Mutating an antibody Fv against an Eggerthellaceae phosphocarrier protein

The starting design was an antibody Fv, made of heavy-chain (HC) and light-chain (LC) variable domains, modelled against a largely helical face of a phosphocarrier protein from Eggerthellaceae. All structures and binding outcomes described here were computational estimates, and none was measured.

Target sequence: MFSEKVTLVNPQGFHMRPASLIVAEVGKHDATVTIVRDGNEIPGNSLMAMMAAGIKCGEEIEIRAEGPEEEAAGRAIVDFIASGMGD

Starting design: VH: EVKLVESGGGLVKPGGSLKLSCAASGFTVGDYLMSWVRQTPEKRLEWVVSIILDVTWIYLDSVKGRFTVSRDNARNILYLQMTSLRSEDTAMYFCARIVISVKKGEYFMDVWGAGTSVTVSS VL: DVLMTQTPLSLPVSLGDQASISCRSSQTVTFPGWLTLLDWFLQKPGQSPKLLIYKASKRFSGVPDRFSGSGSGTDFTLKISRVEAEDLGVYYCFQLLHIPFTFGGGTKLEIK

Modelled complex:
Amino acid sequence: MFSEKVTLVNPQGFHMRPASLIVAEVGKHDATVTIVRDGNEIPGNSLMAMMAAGIKCGEEIEIRAEGPEEEAAGRAIVDFIASGMGD
Amino acid sequence: EVKLVESGGGLVKPGGSLKLSCAASGFTVGDYLMSWVRQTPEKRLEWVVSIILDVTWIYLDSVKGRFTVSRDNARNILYLQMTSLRSEDTAMYFCARIVISVKKGEYFMDVWGAGTSVTVSS
Amino acid sequence: DVLMTQTPLSLPVSLGDQASISCRSSQTVTFPGWLTLLDWFLQKPGQSPKLLIYKASKRFSGVPDRFSGSGSGTDFTLKISRVEAEDLGVYYCFQLLHIPFTFGGGTKLEIK
Repeated sequence: MFSEKVTLVNPQGFHMRPASLIVAEVGKHDATVTIVRDGNEIPGNSLMAMMAAGIKCGEEIEIRAEGPEEEAAGRAIVDFIASGMGD
Repeated sequence: EVKLVESGGGLVKPGGSLKLSCAASGFTVGDYLMSWVRQTPEKRLEWVVSIILDVTWIYLDSVKGRFTVSRDNARNILYLQMTSLRSEDTAMYFCARIVISVKKGEYFMDVWGAGTSVTVSS
Repeated sequence: DVLMTQTPLSLPVSLGDQASISCRSSQTVTFPGWLTLLDWFLQKPGQSPKLLIYKASKRFSGVPDRFSGSGSGTDFTLKISRVEAEDLGVYYCFQLLHIPFTFGGGTKLEIK
């Protein structure tokens, strides 16, 4: 299982554009991705759950990935978040 | 009145291409999660692809690499470019709108067009 | 992918009967605590699907109150308290919590 913590650095945090890009990236991999925030699990394949959660700039979250491509999926999502999600 | 009108369907041989259009009125396509959904001759509904903003494409595995969704925000039109068509792509193709309202907690697929028919046959 | 299973596949009724249609998902379509993303559609012959119910239990605008939805998690039910001729057609459940979004196989409501 991939597991790594990452901090959001973009001013708007998880808004529609980054959430949509995360869901798209998760869909490229044979792995189940979960975003963990304060013990709450957010499905990485759920745009609506990410939008409803409303994770903000400066929050630290954990990215979990499980499956045949867990390393590639987890790395891609962590690196995207760490880079500021295109903002 | 919110309305979606699909066009561009037809009869095409295997390996051929078609470009479907979905003209929207009463709302701006760029503000919504827009989708293509198809209905097979057996009446099964399959979500094919969605687009939101200018950066997200999500494809059904069996059409990946063959279908491309795009939109023209100035003309308020959604497109589905289909290539390398197969008999299994035979379906009625619908354009549909998904509402995402975080403030209201409202998420649903509310508007469908009438559909455009695609038949892939030798 | 979330598999959506509808039962029955065909539901013969007499006008005025109560009808009940089941939809079961292979994974929860309820995001913890409050967000259930399940739609019900009716497709009448020769028409596109029309939204009836969203969030498992909320009637969409203009939908008669004889339609009601219930359920959460993985088990959902659509009920019609008194079937009218205009209610005949194929009913589909649809989940939009998990991508890819998926439909049930349909339930045909038809006259005995």

Numbering runs sequentially along each chain. Antibody residues are labelled HC or LC, and unlabelled residues belong to the target.

CDR-H2 lay along one helix, with HC Ile52, HC Leu53, HC Val55, HC Thr56 and HC Ile58 together covering Met16, Arg17, Ser20 and Val23. HC Ile100, HC Tyr107 and LC Leu37 gathered around Met48, and HC Val102 rested on Met51. LC Phe31 spanned Ile42, Pro43 and Ala49, while CDR-L3 hydrogen-bonded to the loop residues Asn45 and Ser46. Each mutant was made from, and compared with, the best design so far, called the parent sequence.

Mutant 1. HC V55I/I58Y was combined with LC I99Q. HC Val55 had touched Arg17, and both isoleucines had touched Val23, with LC Ile99 also bonding to the Asn45 backbone. Predicted affinity fell, and the mutant was discarded. HC Ile55 lay against Ser20 and Leu21, HC Tyr58 found no steady partner, and LC Gln99 held Asn45 but left Val23. Although HC Trp57 reached Val23 and Ala24, LC His98 lost Asn45. Replacing two aliphatic side chains with more polar ones may have been costly, but their effects were not separated.

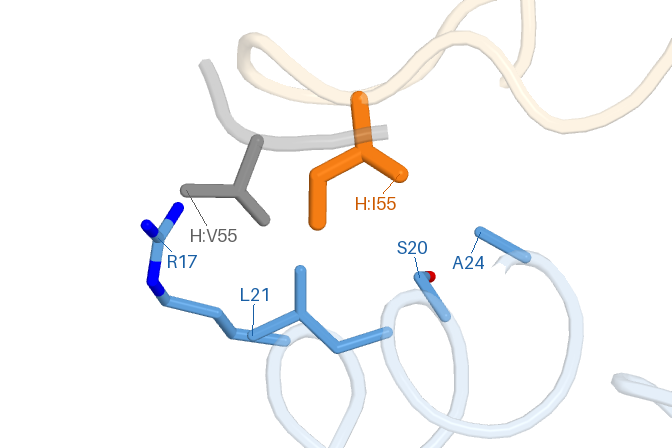
HC V55I is shown near Arg17, Ser20, Leu21 and Ala24, with the old side chain gray, the new one orange and target residues blue. Each close-up shows one of several predicted models, with close polar atoms joined by dashes; the text goes by what most predictions agree on, which may be fewer bonds.

Mutant 2. LC L96F enlarged a CDR-L3 leucine that had only grazed Met48. The mutation was predicted to destabilize the complex greatly. The phenylalanine did pack against Met48, but LC His98 lost its packing on Asn45. The ring probably crowded the space around the methionine and disturbed the loop, a reminder that an added contact can cost more than it brings.

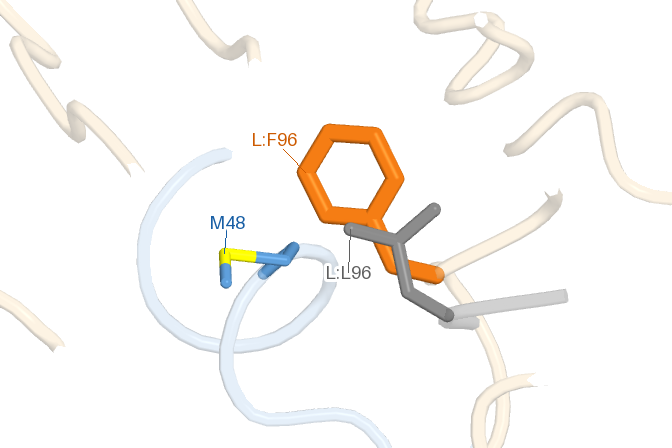
LC L96F is shown beside Met48.

Mutant 3. HC L53E put a negative charge in CDR-H2, where leucine had rested on Met16 and Arg17. Predicted affinity was essentially unchanged, so the parent sequence stayed. The glutamate touched Arg17 without forming a salt bridge and gave up Met16. Favorable charge near the arginine may have just offset the lost hydrophobic contact.

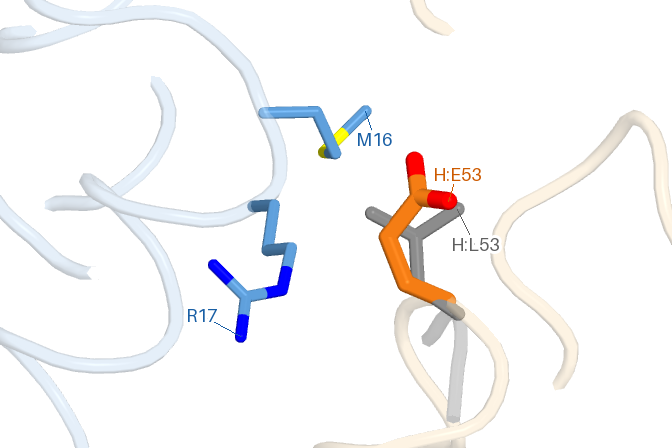
HC L53E is shown with Met16 and Arg17.

Mutant 4. HC I98V/Y107T and LC F101R altered the surroundings of Met48, which HC Tyr107 had packed against and the other two residues had brushed. This mutant was expected to reduce affinity sharply. No reliable pose emerged, so its contacts could not be read. Shrinking two side chains and adding a charge plausibly spoiled the methionine's hydrophobic environment, though no single mutation could be blamed.

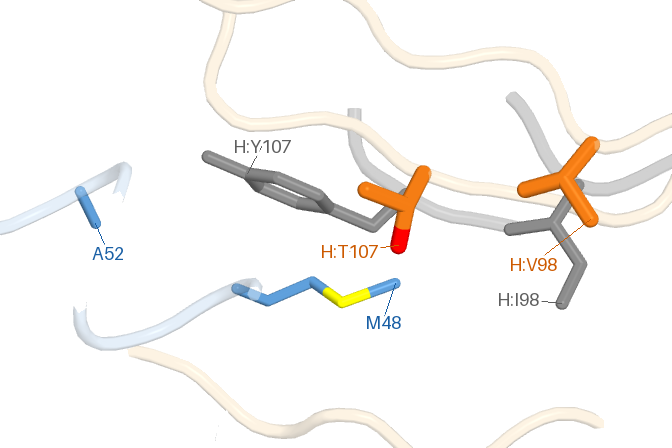
HC I98V/Y107T is shown near Met48 and Ala52, with the mutant laid onto the pose of the parent sequence.

Mutant 5. HC W57L replaced a CDR-H2 tryptophan that had made no consistent contact with the target. The change was predicted to stabilize the complex, and this mutant became the parent sequence. HC Leu57 packed against Ser20, as HC Val55 now did, while HC Thr56 left that serine and HC Ile58 reached Gly27. The smaller side chain likely let CDR-H2 settle more closely on the helix, where small residues such as serine and glycine allow a near approach.

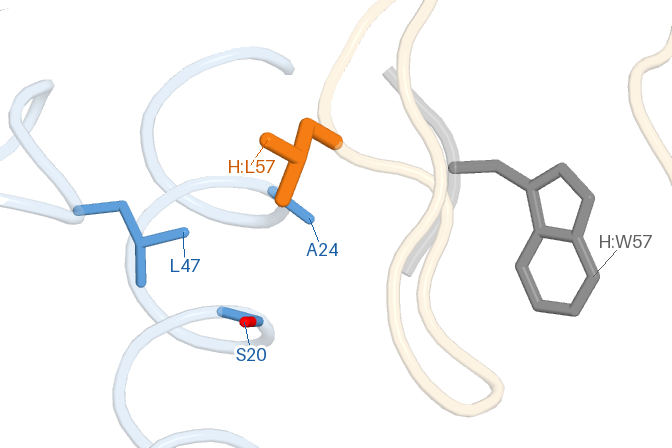
HC W57L is shown with Ser20, Ala24 and Leu47.

Mutant 6. HC L53E was tried in the new parent sequence, where the leucine still touched Met16 and Arg17. Predicted affinity hardly moved, and the mutation was not kept. The glutamate only skimmed both residues, suggesting that the leucine's packing contributed little or that the charge compensated for its loss.

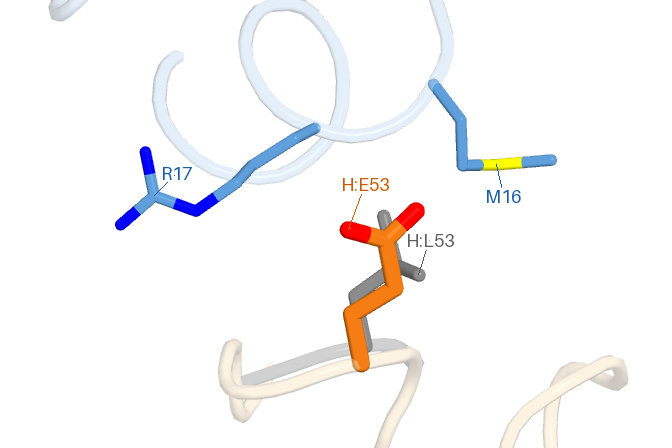
HC L53E is shown beside Met16 and Arg17.

Mutant 7. HC I52V trimmed one carbon from a CDR-H2 side chain lying against Met16. It was expected to leave affinity about the same, and the isoleucine stayed. Valine still reached Met16, so the extra carbon appeared unnecessary for this contact.

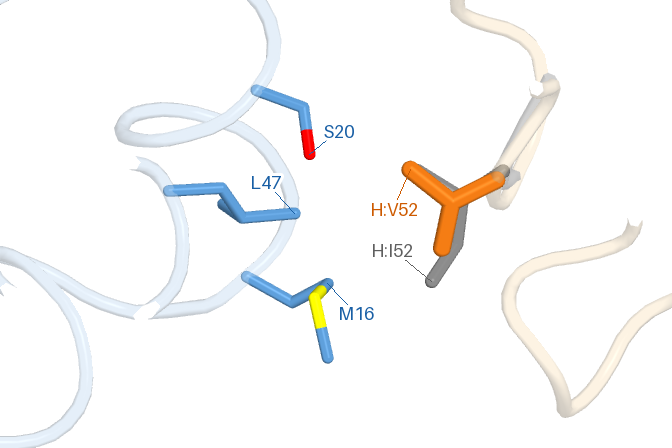
HC I52V is shown with Met16, Ser20 and Leu47.

Mutant 8. LC F31I removed the CDR-L1 ring that had covered Ile42, Pro43 and Ala49. The complex was predicted to be about as stable as before, and the parent sequence stood. Isoleucine retained only Ala49, but LC Trp34 gained Ala53. The loop seemed able to redistribute its hydrophobic contacts at little net cost.

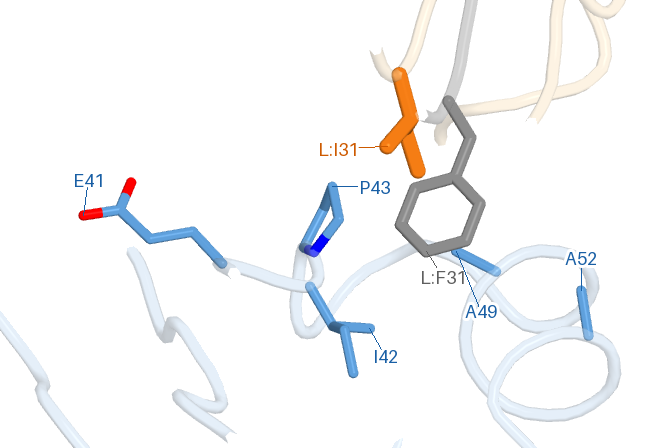
LC F31I is shown with Glu41, Ile42, Pro43, Ala49 and Ala52.

Mutant 9. HC V55L lengthened a CDR-H2 side chain that by now sat against Ser20 and Leu21. The mutation was expected to reduce affinity. Leucine touched the same residues, and the only loss was a distant one, between LC Phe31 and Pro43, so the contacts did not clearly explain the result. Leucine branches farther from the backbone than valine and may have fitted less comfortably.

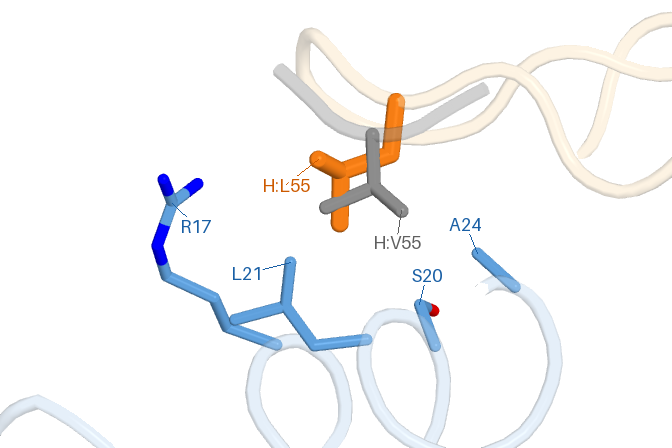
HC V55L is shown with Arg17, Ser20, Leu21 and Ala24.

Mutant 10. LC H98W replaced a CDR-L3 histidine that had packed against Pro43 and Asn45 and hydrogen-bonded to the latter. This was predicted to destabilize the complex. Tryptophan kept the packing but lost the hydrogen bond, while the LC Ile99 backbone gained one to Asn45. Since one bond was traded for another, the bulk of the indole was perhaps the greater problem.

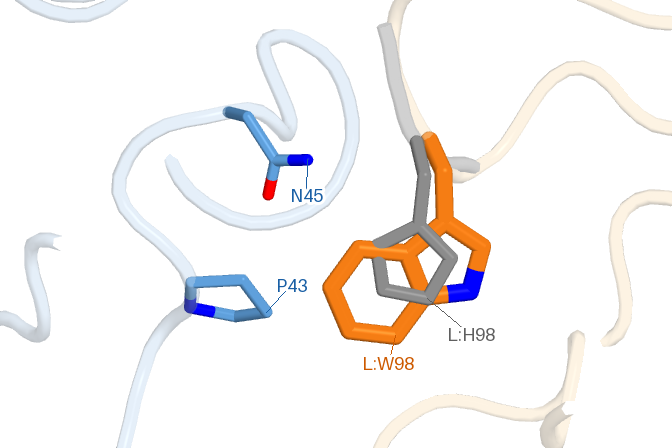
LC H98W is shown beside Pro43 and Asn45.

Mutant 11. HC L53E came together with LC P32G/H98L. HC Leu53 had touched Met16 and Arg17, LC Pro32 in CDR-L1 had no regular partner, and LC His98 had engaged Pro43 and Asn45. Predicted affinity rose, and all three mutations entered the parent sequence. HC Glu53 now formed a salt bridge with Arg17, and LC Leu98 covered Pro43 and Asn45 without a hydrogen bond. LC Gly32 stayed off the target but may have loosened its loop, since LC Phe31 exchanged Pro43 for Ala53 and LC Trp34 reached Ala52. HC Ile100 also gained Met51. Because HC L53E had been neutral alone, the gain probably required at least one of the LC mutations.

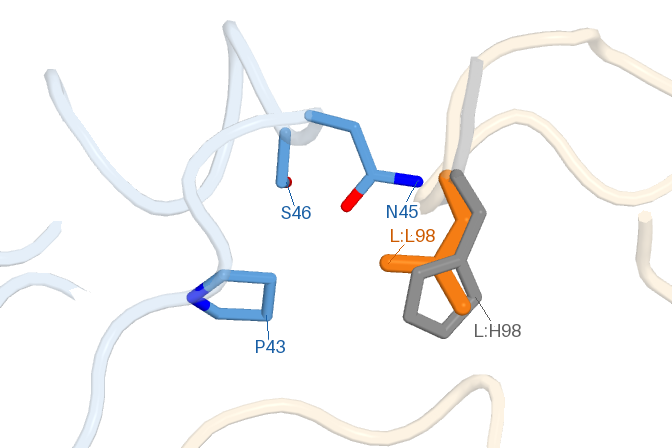
LC H98L is shown with Pro43, Asn45 and Ser46.

Mutant 12. HC E53D was paired with LC G33Q/L97F. HC Glu53 had packed against and formed a salt bridge with Arg17, LC Gly33 had lacked a steady contact, and the LC Leu97 backbone had bonded to Ser46. Predicted affinity held level, and the mutant was set aside. HC Asp53 kept the salt bridge without the packing, and LC Gln33 found no partner. LC Phe97 preserved the backbone bond and added packing on Pro43, Ser46 and Ala49. Small gains and losses may have cancelled.

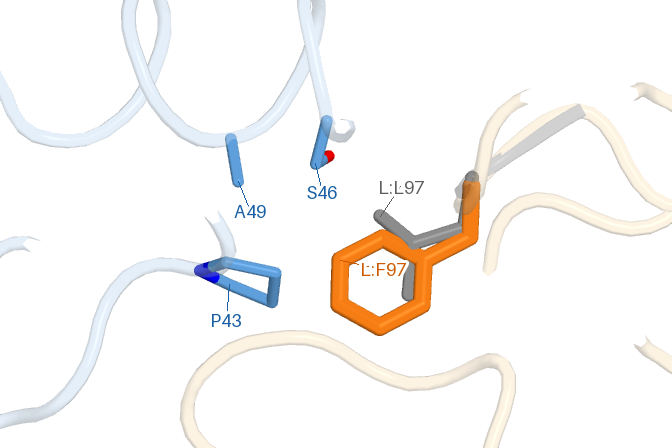
LC L97F is shown with Pro43, Ser46 and Ala49.

Mutant 13. LC L98F put an aromatic ring where leucine had touched Pro43 and Asn45. No appreciable change in affinity was expected, so leucine remained. The ring contacted only Pro43, which LC Phe31 also regained. This position apparently accepted either medium-sized hydrophobic side chain.

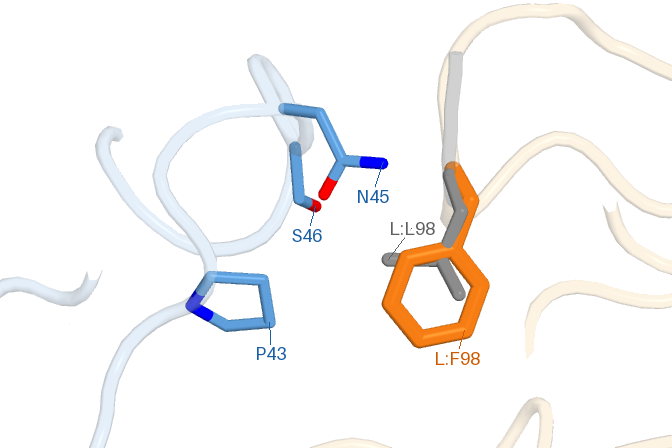
LC L98F is shown near Pro43, Asn45 and Ser46.

Mutant 14. HC V55I/T56V was joined by LC L37F. HC Val55 had rested on Ser20 and Leu21, HC Thr56 had brushed Ala24, and LC Leu37 had met Met48. The set was predicted neither to stabilize nor to destabilize the complex and was not carried forward. HC Ile55 added Arg17, HC Val56 still only grazed Ala24, and LC Phe37 kept Met48. LC Phe31 took over Ala52 from LC Trp34, but HC Ile100 lost Met51 and LC Ile99 lost Val23. The added bulk seemed to shift the packing without improving it.

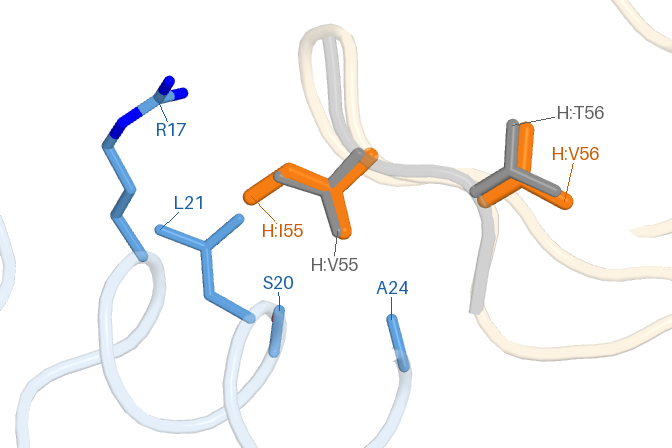
HC V55I/T56V is shown with Arg17, Ser20, Leu21 and Ala24.

Mutant 15. HC L57Y/V102F and LC F31P changed three loops at once. HC Leu57 had touched Ser20, HC Val102 had touched Met51, and LC Phe31 had covered Ile42, Ala49 and Ala53. Predicted affinity fell steeply. HC Tyr57 made no lasting contact, like the tryptophan once there, while HC Phe102 moved to Ala52 and Gly54 and LC Pro31 reached only Pro43. A salt bridge from HC Asp54 to Arg17 disappeared, as did other packing on Ser20 and Val23. The larger rings and rigid proline may together have shifted the Fv away from that helix.

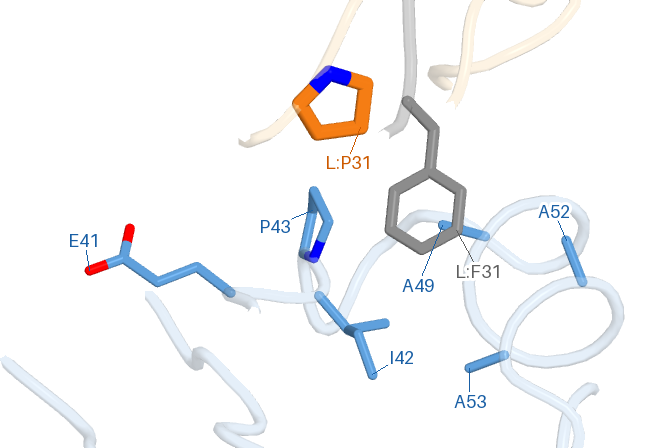
LC F31P is shown with Glu41, Ile42, Pro43, Ala49, Ala52 and Ala53.

Mutant 16. HC I52V was combined with LC L35Q/L97P. HC Ile52 had touched Met16, LC Leu35 had skimmed Ala52, and the LC Leu97 backbone had bonded to Ser46. The combination was expected to reduce affinity. The Met16 contact and Ser46 bond survived, but LC Gln35 was disengaged and CDR-L1 rearranged: LC Phe31 traded Ile42 and Ala53 for Met48 and Ala52, and LC Trp34 lost Ala52. As HC I52V had earlier been neutral alone, the LC mutations were the likelier cause.

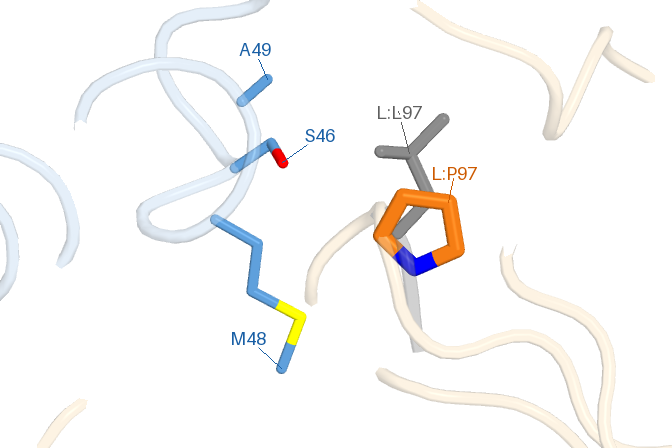
LC L97P is shown with Ser46, Met48 and Ala49.

Mutant 17. HC I52P introduced proline into CDR-H2, where isoleucine had packed against Met16. Predicted affinity stayed much the same, and the parent sequence was retained. Proline touched both Met16 and Ser20, suggesting that several compact nonpolar side chains could serve here.

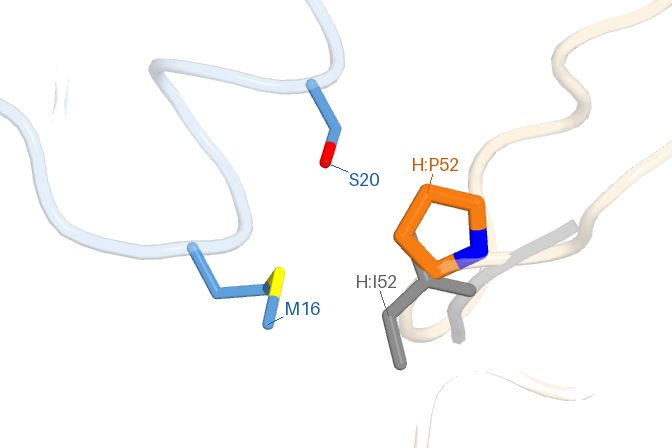
HC I52P is shown beside Met16 and Ser20.

The best design overall was mutant 11, which carried HC L53E/W57L and LC P32G/H98L relative to the start. Its predicted affinity was far higher than that of the starting design, and its interface was modelled with confidence.

Final design: VH: EVKLVESGGGLVKPGGSLKLSCAASGFTVGDYLMSWVRQTPEKRLEWVVSIIEDVTLIYLDSVKGRFTVSRDNARNILYLQMTSLRSEDTAMYFCARIVISVKKGEYFMDVWGAGTSVTVSS VL: DVLMTQTPLSLPVSLGDQASISCRSSQTVTFGGWLTLLDWFLQKPGQSPKLLIYKASKRFSGVPDRFSGSGSGTDFTLKISRVEAEDLGVYYCFQLLLIPFTFGGGTKLEIK

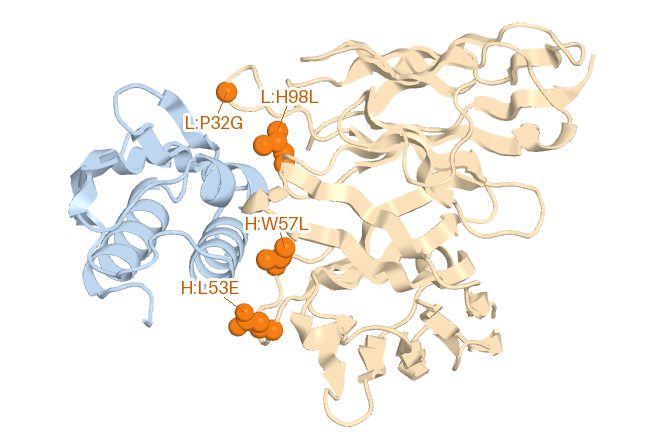
The whole final complex is shown with the target pale blue, the Fv pale orange and the side chains that differ from the start as orange spheres.

Against this target, the predictions favored a hydrophobic center over Met16, Met48 and Met51, supplied by HC Ile52, HC Ile100, HC Val102, HC Tyr107 and LC Leu37. Along the helix bearing Ser20, they favored aliphatic side chains, especially leucine over tryptophan at HC 57 and valine over leucine at HC 55. Acidic residues at HC 53 and HC 54 paired with Arg17, although HC L53E brought no predicted gain alone. Across the site, the preferred design had backbone hydrogen bonds from LC 97 to Ser46 and from LC 99 to Asn45, a medium-sized hydrophobic residue at LC 98, and nonpolar CDR-L1 side chains over Ala49, Ala52 and Ala53.

The predictions argued against phenylalanine at LC 96 and tryptophan at LC 98. With less certainty, because the mutations came in groups, they also disfavored smaller or charged residues around Met48, aromatic rings at HC 58 and HC 102, glutamine at LC 35 and LC 99, and proline at LC 31 and LC 97. Extra bulk never raised predicted affinity, whereas both mutants that were kept included a smaller side chain.